Researcher: The target is a DUF2850 domain-containing protein from Vibrio, possibly just one domain of it: MVHKSSALRSSRSRFLFVIPLAIVCVFGYFHQQSVDPRKVYGVWVEVDAPPYQSDTLELSSSGVVINNRLVSTSFEFDGKQVTIITGEGATVYVVTGPFDSPRLKRIVPVSPIKQFAKIMM

The starting binder is a nanobody, numbered sequentially along its chain: QVQLVESGGGLVQPGGRLRLSCAASGFPSDIKLMQWYRQSPGTERELVAAIDDSGDTPDYGDSVKGRFTISRDNAKTTVYLEMNSLKPEDTATYYCSADDSDGEYWGRGTQVTVSS

Predicted starting complex, target first:
Amino acid sequence: MVHKSSALRSSRSRFLFVIPLAIVCVFGYFHQQSVDPRKVYGVWVEVDAPPYQSDTLELSSSGVVINNRLVSTSFEFDGKQVTIITGEGATVYVVTGPFDSPRLKRIVPVSPIKQFAKIMM
Amino acid sequence: QVQLVESGGGLVQPGGRLRLSCAASGFPSDIKLMQWYRQSPGTERELVAAIDDSGDTPDYGDSVKGRFTISRDNAKTTVYLEMNSLKPEDTATYYCSADDSDGEYWGRGTQVTVSS
């Protein structure tokens, strides 16, 4: 029971549909892996701030925790940016830097300057 | 070799306009973030504007919001800062910064002077 096809359509039509579908499935798989929020999970510590004023940001499946307080139950990750929406508005970070020393740099709002380094376990 | 080259600075009267450009070359990976900073002598460096590789979320410092516009070209290797309604307080050295997957890079700056 391997092959059921419409005899009224050319084999080129079925071949043309199968190749594009396989390409779409491959792109869909890599896209889903590229936007996987687990890539930014972890504990992030603010850099270039006084030690007693240094914020801690935790990203996880439970949401966003800042200084041990849950501030949102979710965040968005599009493969490049982390977006956190609260009642006070949106905060956007760009993920930058090398794999072994990644940074979250805030771009919304621009001021004051704020960035985080990931704690590597 | 990575380079960021700023241009477009100069002397302009209050109320004038300038357009700064920052041309990026030699980056080993896609540029994720481009930013404009400025610094006057005796002050801390100030982030003026930021734009990511999508162009969807530009933002500005409060002192320049509504007067400055950040943008970039379709090749995503040049970023611009359109500066309108310039004030003496905008006098500074303007620096371009860019980030890729490997690190943060800086240009050497271009001087903007607003004086009558």

Modeller: All structures and binding outcomes here are computed predictions, not measurements.

Researcher: What does K32H+D52N do in the first trial?

Modeller: It is predicted to stabilize the complex greatly, and becomes the current lead. The starting nanobody has no reliable binding mode. Now Asn52 in CDR2 hydrogen-bonds to the target's Gln81, while His32 in CDR1 brushes the target strand at Val94, Val95 and Thr96. Shedding two charges may suit this partly hydrophobic surface, but neither mutation can be credited separately.

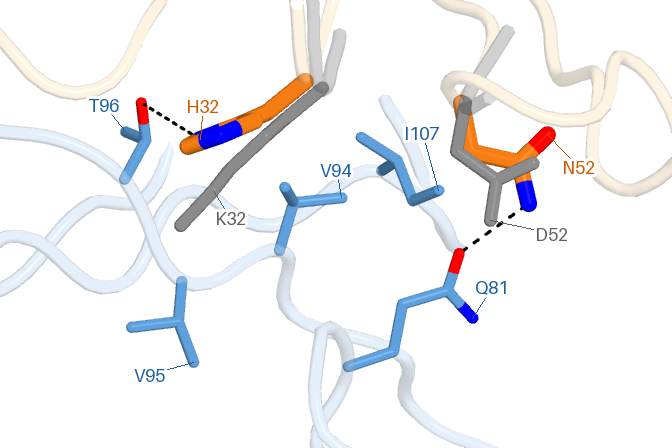
K32H+D52N near target Gln81, Val94, Val95 and Thr96, with old side chains gray, new ones orange and target residues blue. These views use one predicted model apiece and draw its polar contacts as dashes; the text goes by what most predictions agree on, which may be fewer bonds.

Researcher: What about S101T+G103N+E104S in CDR3?

Modeller: That is expected to hurt badly. In the current lead, Ser101 and Gly103 graze the target's Gly97 and Pro98, and Glu104 forms a salt bridge with its Lys105. The variant has no dependable placement. Losing that charge or glycine's flexibility could be responsible.

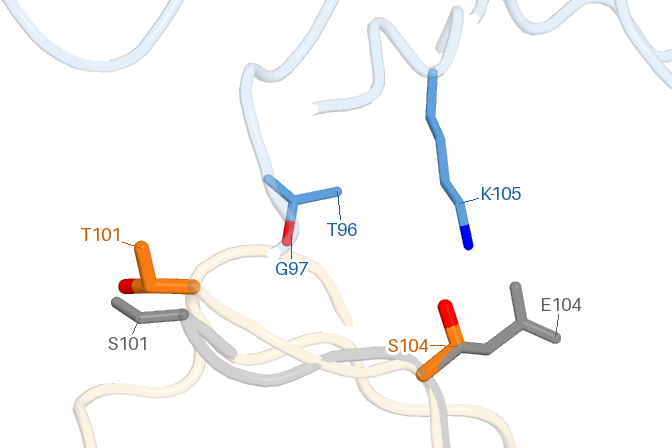
S101T and E104S laid onto the earlier pose, near target Thr96, Gly97 and Lys105.

Researcher: And N52T+D99S+D100T?

Modeller: The combination is predicted to be very harmful, leaving no convincing pose. It replaces three interacting binder residues: Asn52 bonds to target Gln81, Asp99 rests on target Thr96 and pairs with Lys105, and Asp100 makes backbone hydrogen bonds with target Thr96 and Gly97. The blame can't be divided.

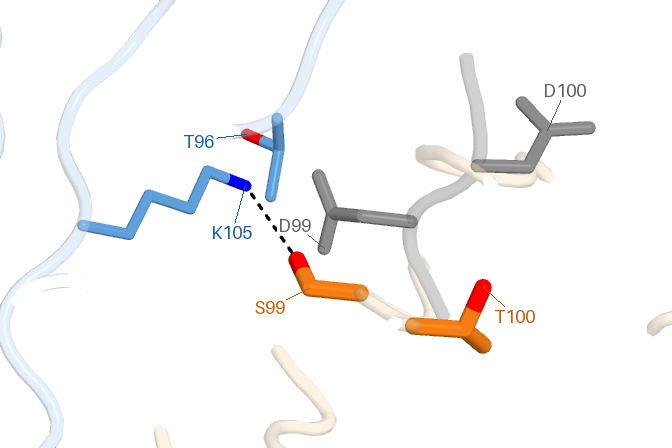
D99S and D100T beside target Thr96 and Lys105.

Researcher: How does L33Y fare in CDR1?

Modeller: It is predicted to destabilize the complex severely. The binder's Leu33 nestles against target Val94, Lys105 and Ile107, whereas the tyrosine variant finds no reliable fit. The rigid ring is probably too large for that space.

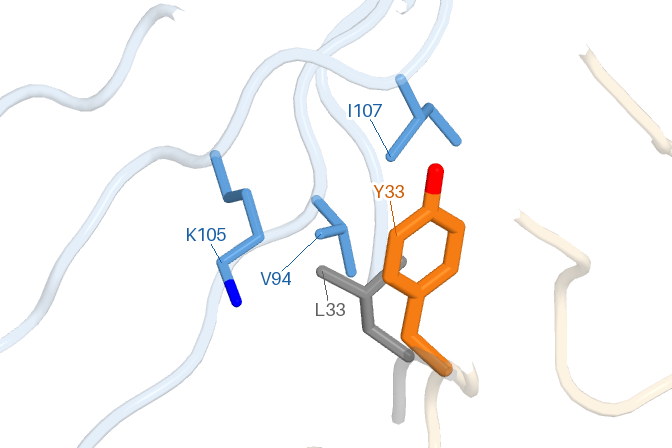
L33Y among target Val94, Lys105 and Ile107.

Researcher: What happens with D102K in CDR3?

Modeller: It is expected to help, and joins the current lead. Asp102 only skims the target's Pro98, and lysine skims Gly97 and Pro98, so contacts don't explain the gain. Reversing a charge might ease repulsion within this acidic binder loop.

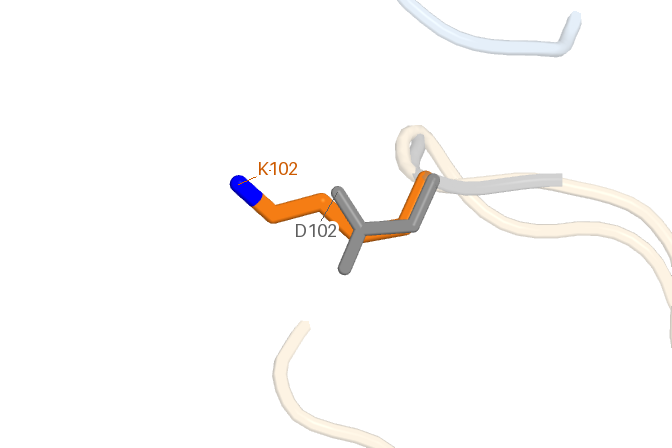
D102K, with no target residue close enough to be drawn.

Researcher: Next, D99L?

Modeller: Here it is predicted to be very harmful. The binder's Asp99 lies against target Thr96 and Lys105, forming a salt bridge with the lysine. Leucine has a similar shape but no charge, and no trustworthy pose remains, suggesting that this version of the binder relies on the pairing.

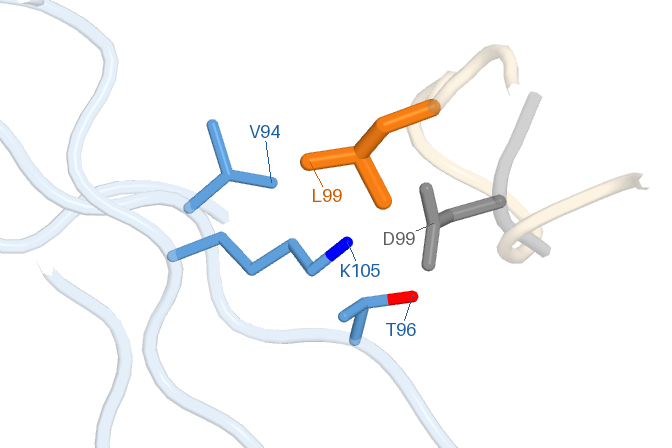
D99L beside target Val94, Thr96 and Lys105.

Researcher: What does D100E do?

Modeller: It is expected to hurt a great deal. The binder's Asp100 shares a backbone-to-backbone hydrogen bond with target Gly97. With glutamate the nanobody docks differently, and this residue merely grazes target Val94. Since the charge is unchanged, the shorter side chain may support the loop's shape.

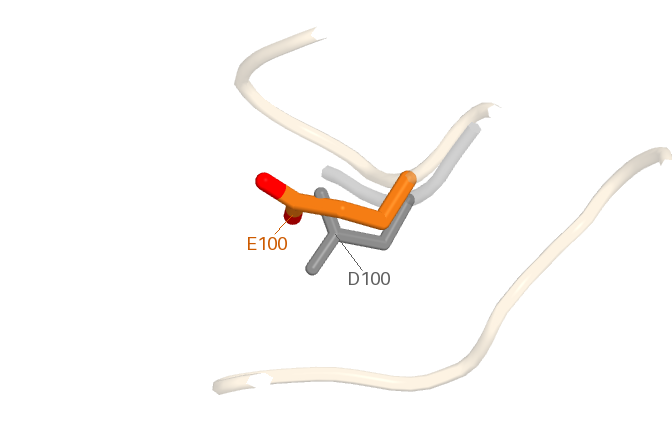
D100E with the old binder laid onto the new pose, and no target residue close enough to be drawn.

Researcher: And L33W?

Modeller: Tryptophan is predicted to destabilize the complex sharply. Leucine's packing against target Val94, Lys105 and Ile107 gives way to an uncertain placement. As with tyrosine, crowding seems likely.

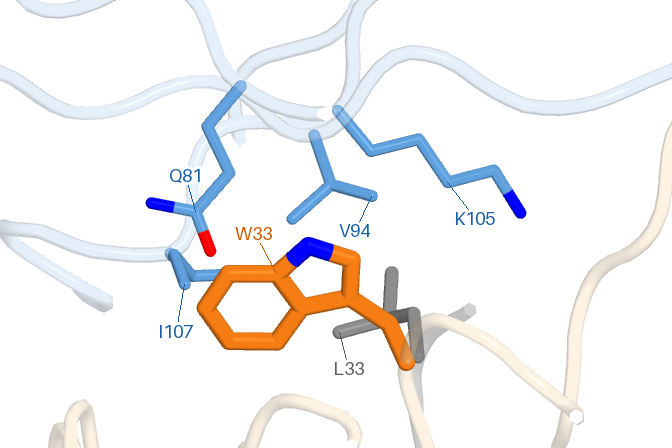
L33W laid onto the earlier pose, near target Gln81, Val94, Lys105 and Ile107.

Researcher: What about L33Y+K102R?

Modeller: The pair is expected to hurt badly, with no credible binding mode. The binder loses Leu33's fit against target Val94, Lys105 and Ile107, while Lys102 has only glancing contact with the target to lose. Tyrosine did similar damage alone, so this says little about arginine.

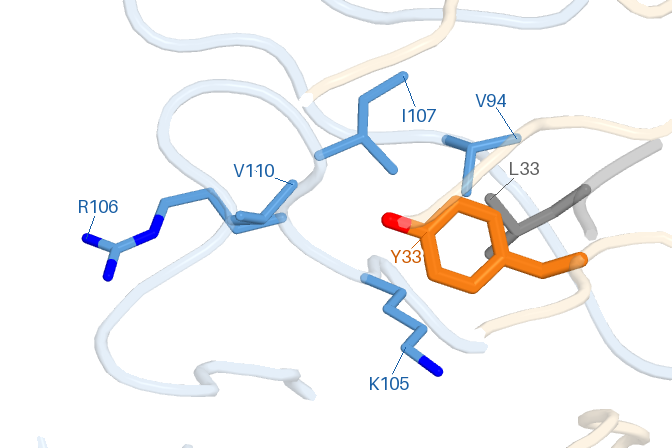
L33Y near target Val94, Lys105, Arg106, Ile107 and Val110.

Researcher: How does S101D compare?

Modeller: It is predicted to be harmless, with no real gain, so the current lead stands. Serine and aspartate both just brush the target's Gly97 and Pro98, which probably leaves the added charge little to do.

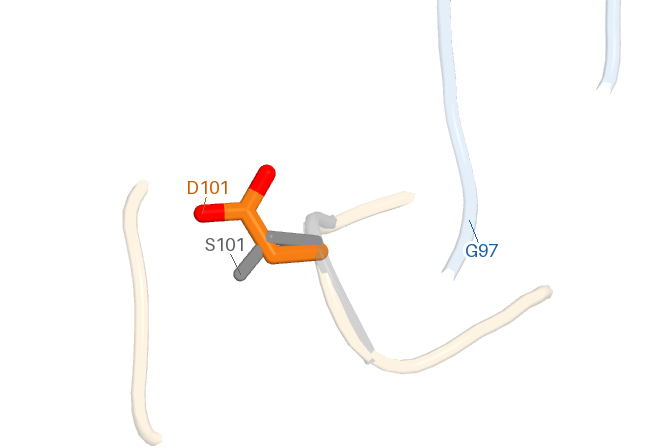
S101D near target Gly97.

Researcher: And D99E?

Modeller: That mutation is predicted to be severely harmful. Glutamate keeps the charge with which binder Asp99 pairs with target Lys105, yet no reliable pose emerges. Charge alone seems insufficient: the extra carbon may spoil the fit beside target Thr96.

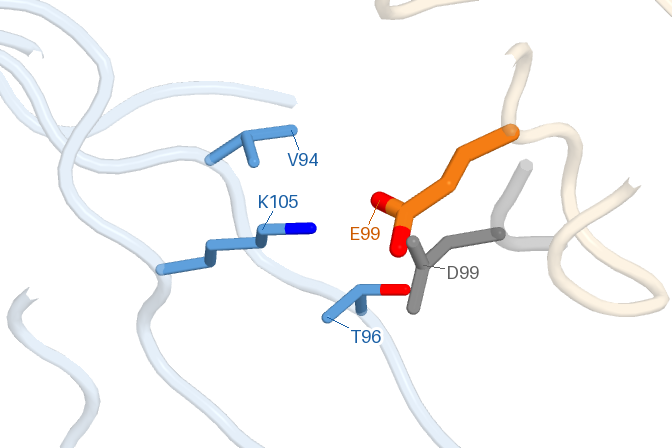
D99E beside target Val94, Thr96 and Lys105.

Researcher: What happens with L33A?

Modeller: It is predicted to stabilize the complex, and is carried forward. Alanine still touches target Val94 and Ile107 but leaves Lys105. The binder's Asp30 and His32 now pack against target Lys80, with Asp30 forming a salt bridge. In exchange, binder Thr57 loses its packing on target Ile107, and binder Asp100 loses its backbone bond to target Gly97. A small side chain seems to let CDR1 settle closer, consistent with the aromatic results.

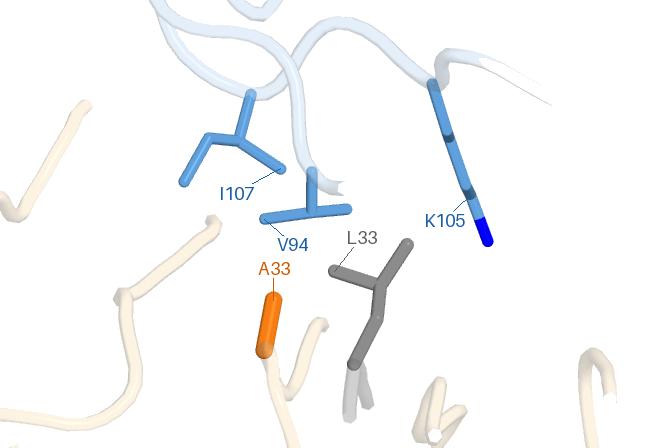
L33A among target Val94, Lys105 and Ile107.

Researcher: What does D99S do on this current lead?

Modeller: It is predicted to be harmless but brings no advantage, so aspartate stays. The salt bridge to target Lys105 disappears, and serine only grazes target Val94, Thr96 and Lys105. The binder's Gln35 trades its hydrogen bond to that lysine for packing, and its Glu104 packs there too. With Ala33 present, the aspartate appears dispensable.

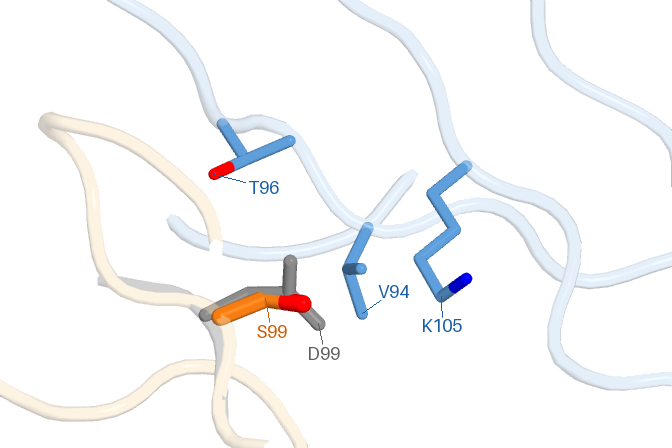
D99S beside target Val94, Thr96 and Lys105.

Researcher: And P58A+D99L+S101D?

Modeller: Together they are expected to help, giving a new current lead. The binder's Leu99 packs against target Val94 as well as Thr96 and Lys105, although both Asp99's and Glu104's salt bridges to that lysine are gone. Binder residue 101 goes from light contact to a backbone-to-backbone hydrogen bond with target Gly97. Position 58 in CDR2 makes no consistent contact either way.

No single mutation can take the credit. Still, D99L was very harmful in the predictions with Leu33 present, so Ala33 may make room for it, or its companion mutations may compensate.

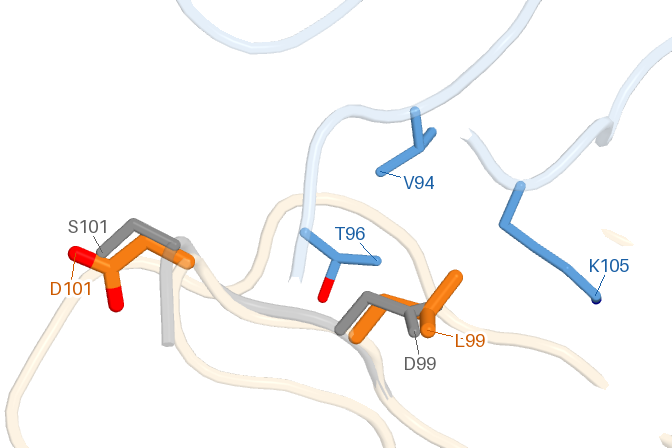
D99L and S101D near target Val94, Thr96 and Lys105.

Researcher: What about D59M in CDR2?

Modeller: It is predicted to destabilize the complex greatly, leaving the docking uncertain. The binder's Asp59 rests on target Val108 and Val110 and hydrogen-bonds to Val110's backbone. Methionine might seem suited to valines, but it is a poor hydrogen-bond acceptor, so that polar link probably matters.

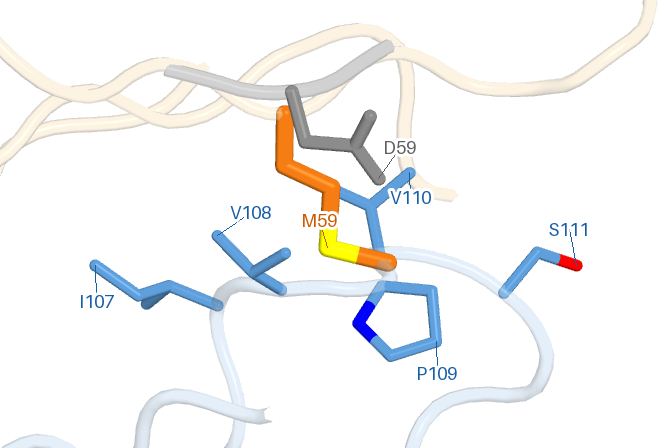
D59M laid onto the earlier pose, near target Ile107, Val108, Pro109 and Val110.

Researcher: How does L99V fare?

Modeller: Valine is predicted to be harmless, and the current lead keeps leucine. The shorter side chain still packs on target Val94 and Thr96 but leaves Lys105, which regains its salt bridge with binder Glu104. Those changes may roughly cancel.

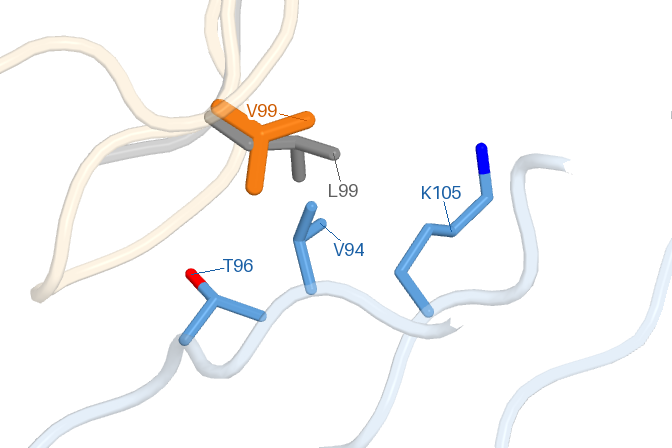
L99V beside target Val94, Thr96 and Lys105.

Researcher: Which design is best overall?

Modeller: The one carrying K32H+L33A+D52N+P58A+D99L+S101D+D102K, which is predicted to stabilize the complex far more than the start, with a confidently modelled interface: QVQLVESGGGLVQPGGRLRLSCAASGFPSDIHAMQWYRQSPGTERELVAAINDSGDTADYGDSVKGRFTISRDNAKTTVYLEMNSLKPEDTATYYCSALDDKGEYWGRGTQVTVSS

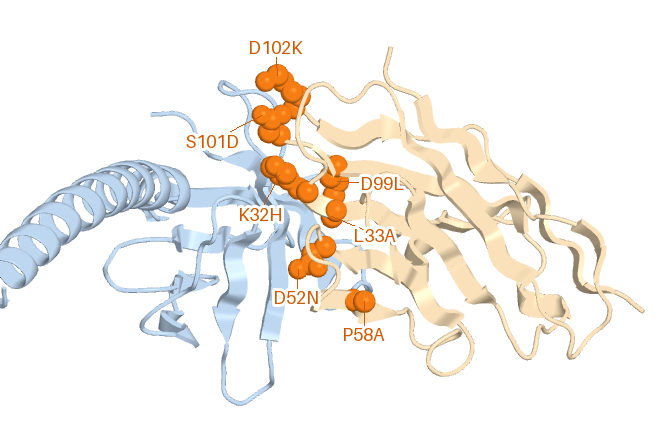
The whole final complex, with the target pale blue, the binder pale orange and side chains that differ from the start as orange spheres.

Researcher: So what does this target want from a binder?

Modeller: The predictions favor compact side chains over the target's Val94, Thr96 and Ile107: alanine at binder position 33 and, in the final setting, leucine or valine at 99. Binder Ala50 also covers target Ile107, and framework Leu47 covers target Val110 and Ile113.

Polar partners surround this packing. The binder's Asp30 and Asp53 pair with target Lys80, its Asn52 bonds to Gln81, and its Gln35 and Tyr37 bond to Lys105. Binder His32 and Asp59 hold the target backbone at Val95 and Val110, while CDR3 makes backbone bonds with target Thr96 and Gly97. Several of these contacts are never tested individually.

The predictions favor lysine over aspartate at binder position 102, and argue against aromatics at 33, methionine at 59 and glutamate at 100 or, at least alongside Leu33, at 99. What position 99 accepts depends on the rest of the binder, so a mutation there needs reassessing whenever its neighbours change.